Side-chain edits in a minibinder against very short patch repair endonuclease

The target was the bacterial very short patch repair endonuclease: MDRLTKEQRRKNMQAVKNKDSKIELLLRKALWNRGYRYRKNCSNIEGKPDIVLSKYKIAIFCDSEFWHGYNWKTRKNDIKSHQDFWIKKIEGNIKRDEDVNRILEEQGWKVIRFWGKDIQKNLEACINKIEKEIGIQ

The starting minibinder was: QSLAERYKRRAEKAQSRFDRAMSIYERKEKAREETGEYDDEEIEKAKEEVERVFNIYMYFLNKYRRLSGEGGEDEEDEEDEERYLQ

All structures and outcomes described here were computed from models of the binding interface, not measured.

1. Variant F18Y behaved in the prediction as a severely compromised binder relative to its parent, the starting design. In binder helix 1, phenylalanine had rested against target F66; tyrosine kept that contact and added target I79. The pose shifted, however, and binder Y25 lost its packing with target W86 and K89, suggesting that the added hydroxyl was hard to accommodate.

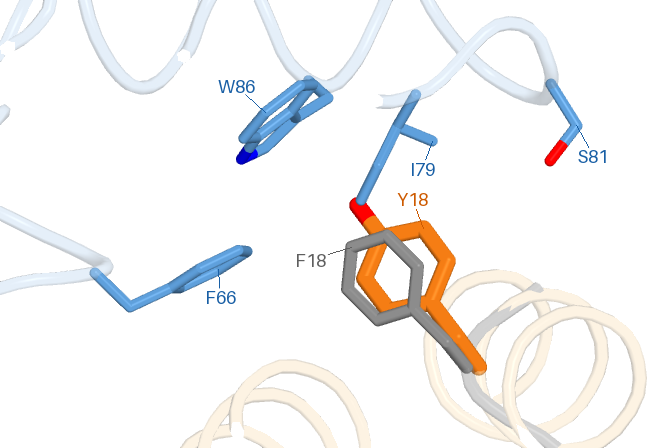
F18Y with target F66, I79, S81 and W86, showing the old side chain in gray, the new one in orange and target residues in blue. In every panel, a dashed line is a polar contact in that particular model; the discussion ignores those that don't recur across predictions.

2. Against the target, the F54V variant was predicted to perform on par with the parent, which was retained. The phenylalanine in helix 2 had met target F66 and R75, whereas valine met F66 and I79. In the shifted pose, binder F18 reached target I79 and W86, perhaps compensating for the missing ring.

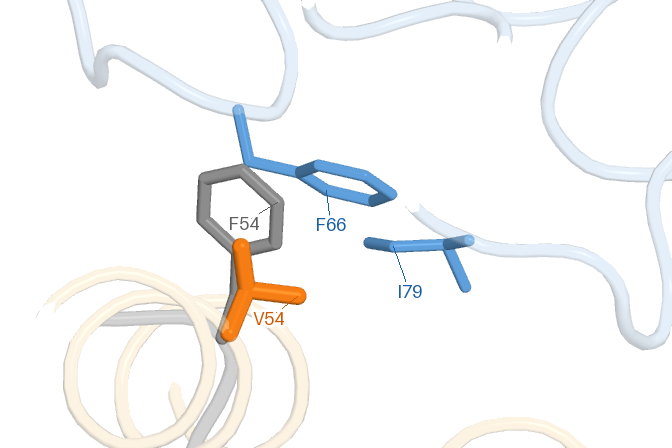
F54V with target F66 and I79.

3. The M22Y change seemed to do nothing to predicted binding and was not kept. This helix 1 position stayed against target W86 and exchanged target I79 for W67. As the pose moved, binder F18 and E51 gained contacts while binder Y25 lost some, and these effects may have cancelled.

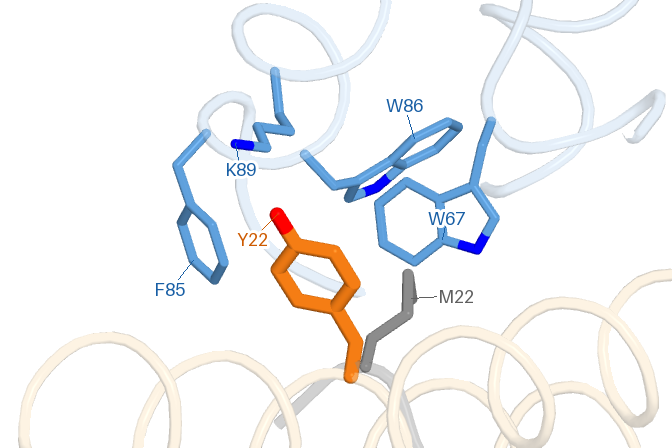
M22Y with target W67, F85, W86 and K89.

4. Variant N62Q behaved as a compromised binder in the model. Both amides in helix 2 only grazed target R75. With the longer one, the pose shifted and binder loop residue E73 lost its hydrogen bond to target N71 and its salt bridge to target R75, so the cost was probably indirect.

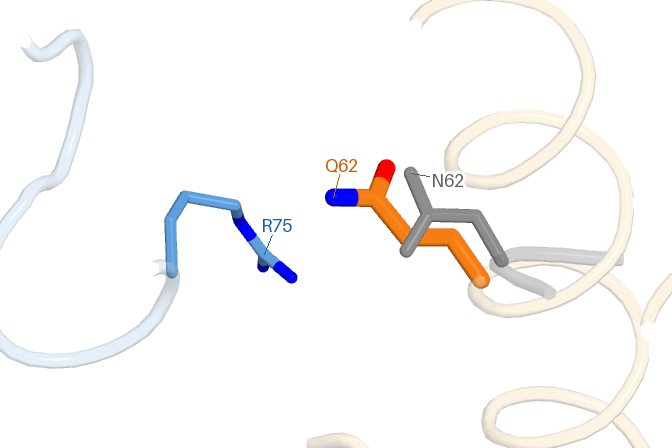
N62Q with target R75.

5. Against the target, the R83Q variant was computed to perform on par with the parent and was set aside. Neither arginine nor glutamine at this helix 3 position made a lasting contact with the target, which plausibly left the charge dispensable.

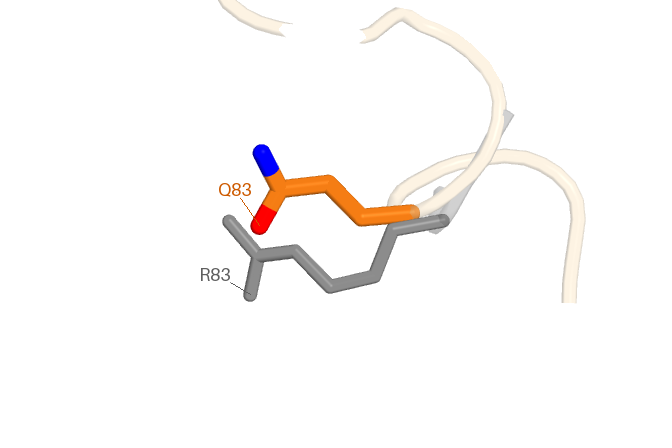
R83Q, with no target residue near enough to be drawn.

6. The N62L change seemed to hurt predicted binding. Leucine gave up even the marginal approach that asparagine had made to target R75. That small local difference hardly explained the result, but the pose also moved, costing binder Y25 its contact with target W86 and its hydrogen bond to target K89.

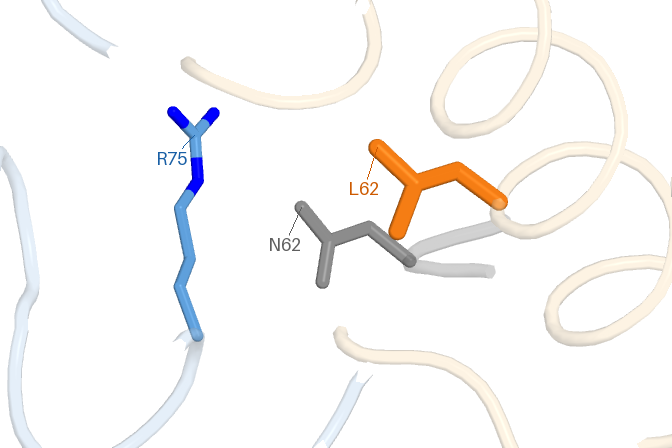
N62L with target R75.

7. Variant Y25D was modelled as a compromised binder. The tyrosine in helix 1 had lain against target W67, F85, W86 and K89 and hydrogen-bonded to that lysine. Aspartate, in a shifted pose, reached only the tryptophans. A short carboxylate, costly to remove from water, was probably a poor match for this broad aromatic surface.

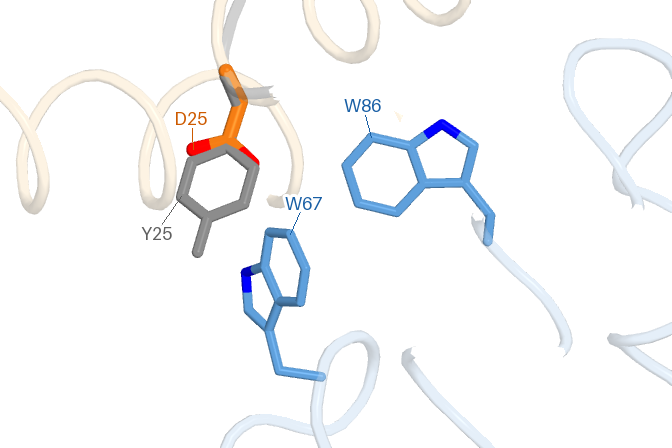
Y25D with target W67 and W86.

8. Against the target, the F54L variant was predicted to perform worse than the parent. Leucine kept target F66 and traded R75 for I79, just as the tolerated valine had, so loss of the ring alone could not account for the result. The rearrangement may have mattered more, since here binder F18 came away from target F66.

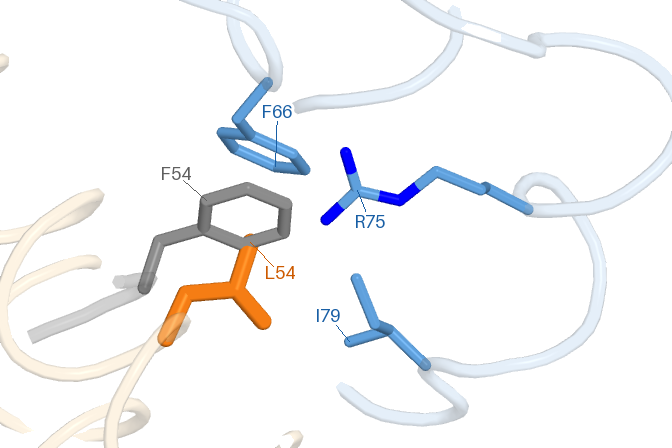
F54L with target F66, R75 and I79.

9. The R65Y change seemed to hurt modelled binding greatly. Arginine in helix 2 had formed a salt bridge with target D78, while the neutral tyrosine found no stable partner. The charge pair may have helped hold this parent in place, as the pose shifted without it and binder Y25 lost its hydrogen bond to target K89.

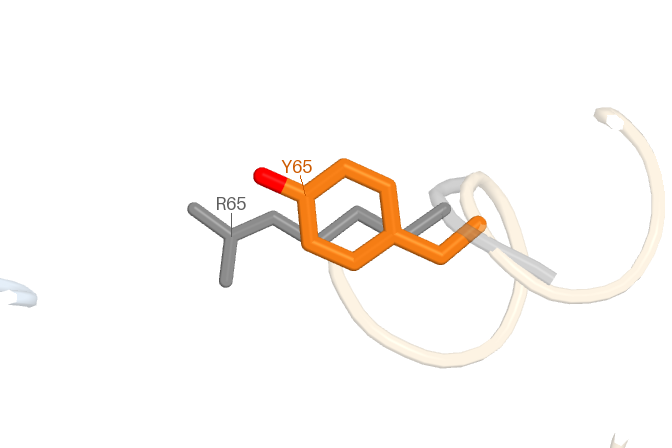
R65Y, with no target residue near enough to be drawn.

10. Variant D77N behaved in the prediction as a binder equivalent to the parent and was not adopted. Aspartate and asparagine in this binder loop both merely brushed target K121, so the negative charge had apparently contributed little.

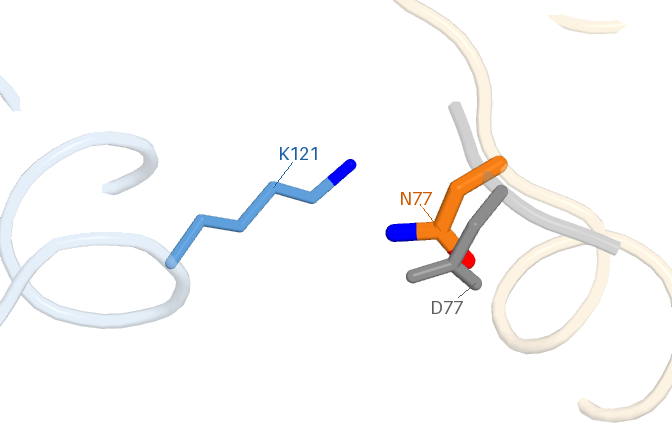
D77N with target K121.

11. Against the target, the E51L variant was computed to perform worse than the parent. Glutamate in helix 2 had hydrogen-bonded to target S64 while lying near the like charge of target E65. Leucine removed that repulsion and still touched S64, but could not hydrogen-bond to it. Binder M22 and M58 also parted from target I79 and D78, respectively, and together these losses may have outweighed the relief.

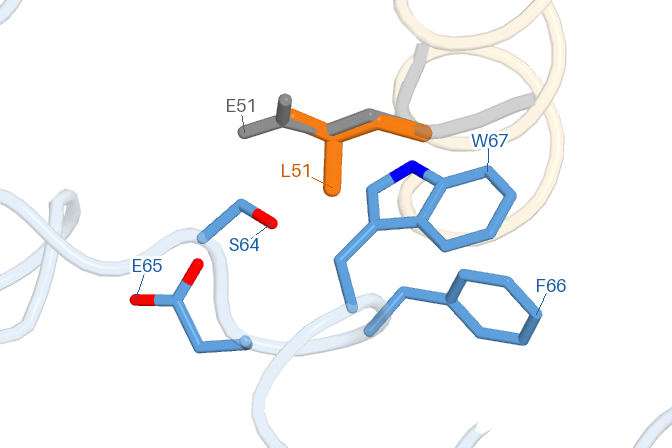
E51L with target S64, E65, F66 and W67.

12. The E26Y change seemed to help predicted binding, and this mutant became the parent. Glutamate in helix 1 had contacted target H82 and F85, with a hydrogen bond to the histidine. Tyrosine kept both neighbours without that bond, and its ring probably suited their flat side chains better. The pose shifted, bringing binder E29 against target F85 and binder F54 against target E65, although binder E51 lost its hydrogen bond to target S64.

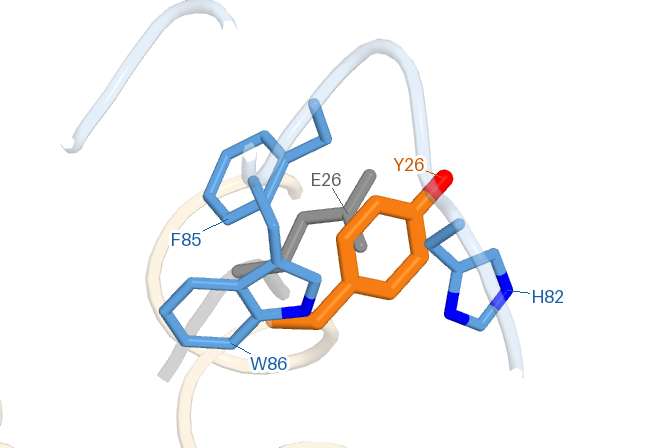
E26Y with target H82, F85 and W86.

13. Variant E29R was modelled as a binder equivalent to the new parent, which stayed in place. Both side chains in helix 1 lay against target F85, but arginine replaced a salt bridge to target K89 with a meeting of like charges. Binder M22 regained target I79 in the altered pose, possibly offsetting that penalty.

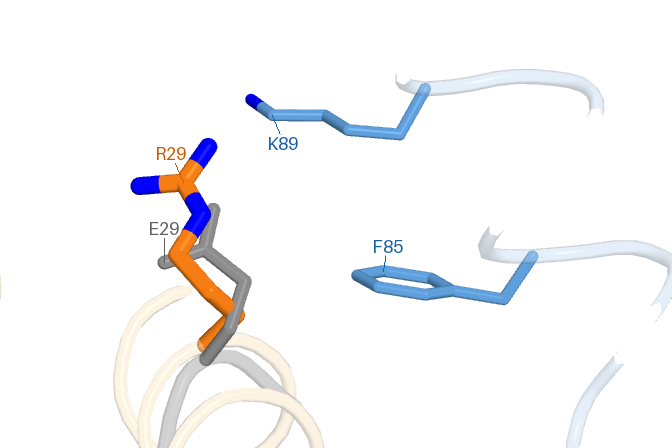
E29R with target F85 and K89.

14. Against the target, the F54M variant was predicted to perform worse than the parent. Methionine preserved the contacts with target F66 and R75 but lost E65. The pose moved, separating binder E29 from target F85 and placing binder E51 near the like-charged target E65. A flexible chain may have supported the parent's arrangement less well than the ring.

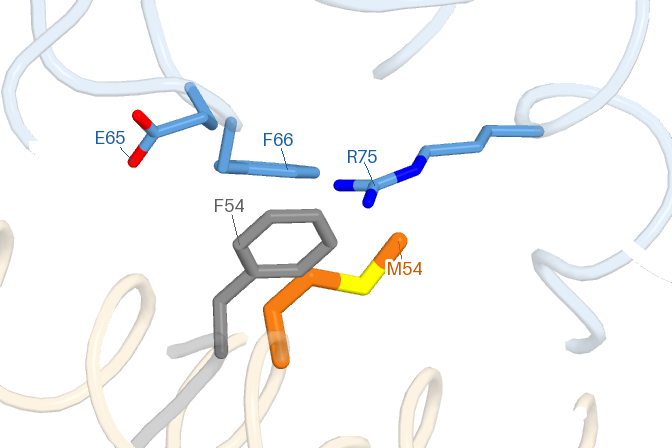
F54M with target E65, F66 and R75.

15. The E48S change seemed to do nothing to computed binding and was not carried forward. Glutamate in helix 2 had no persistent target partner, and serine only skimmed target D20, consistent with a peripheral position. Binder R83 came near the like charge of target K22 without evident cost.

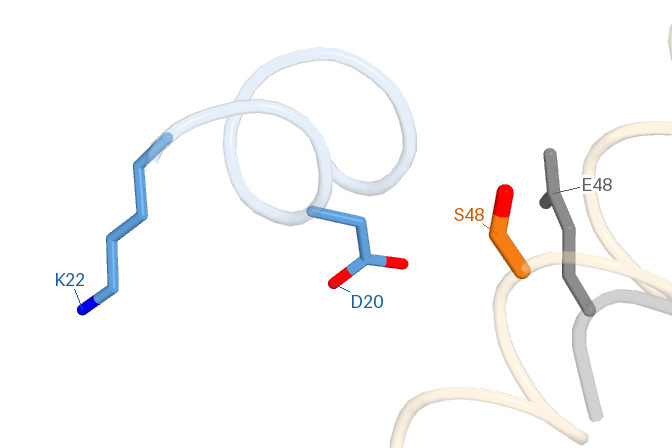
E48S with target D20 and K22.

16. Variant Q15R behaved in the prediction as an improved binder and became the parent, retaining E26Y. Glutamine in helix 1 had scarcely reached target K80. In a shifted pose, arginine lay against that lysine, formed a salt bridge with target D78 and hydrogen-bonded to the D78 backbone. Its length and guanidinium group apparently gained more than the nearby positive charge cost.

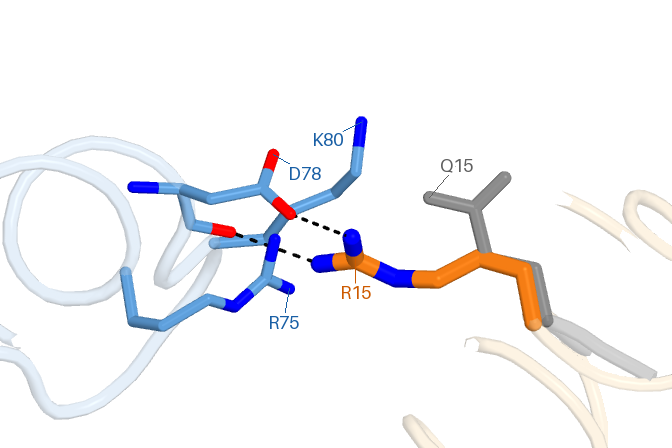
Q15R with target R75, D78 and K80.

17. Against the target, the M22Y variant, now built on Q15R/E26Y, was predicted to perform far worse than the parent. Methionine had touched target F66 and W86; tyrosine kept W86, exchanged F66 for I79 and hydrogen-bonded to the target H82 backbone. The pose shifted, and binder R15 lost its salt bridge to target D78 and its contact with target K80. This may explain why an edit that was neutral in mutant 3, before R15 was present, became costly.

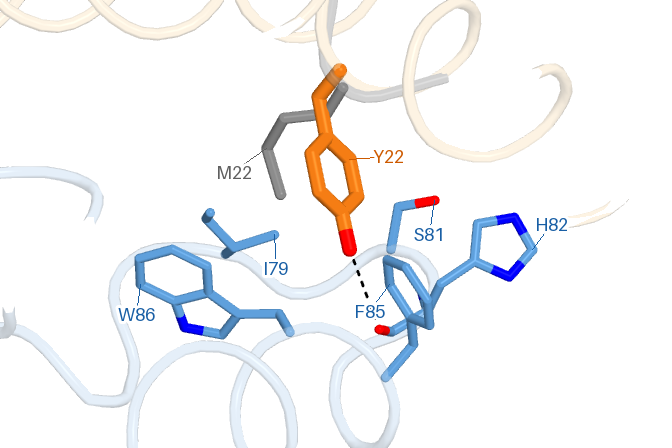
M22Y with target I79, S81, H82, F85 and W86.

The best design overall was Q15R/E26Y, predicted to bind far better than the starting design, with a confidently modelled interface: QSLAERYKRRAEKARSRFDRAMSIYYRKEKAREETGEYDDEEIEKAKEEVERVFNIYMYFLNKYRRLSGEGGEDEEDEEDEERYLQ

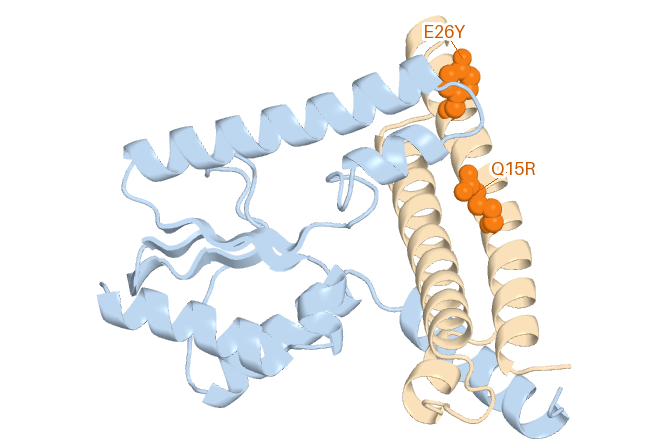
The whole final complex, with the target in pale blue, the binder in pale orange and the Q15R/E26Y side chains as orange spheres.

The predictions favored a binder that covered the target's aromatic surface with large side chains. In helix 1, these were Y25 across target W67, F85, W86 and K89, Y26 against target H82 and F85, F18 against target F66, and the flexible M22 against target F66 and W86. In helix 2, K47 and V50 met target W67, though neither was varied. Binder position 54 accepted phenylalanine or, in the starting background, valine, while position 51 preferred glutamate to leucine. A positive partner for target D78 was also favored, supplied by binder R65 in the starting design and by R15 in the final one.

The predictions disfavored tyrosine at binder positions 18 and 65, aspartate at 25, leucine or methionine at 54, glutamine or leucine at 62, and tyrosine at 22 once R15 and Y26 were present. Removing peripheral charges at binder positions 48, 77 and 83 offered no gain. Because many edits moved the whole pose, a new contact was best judged alongside those lost elsewhere, in the parent that would carry it.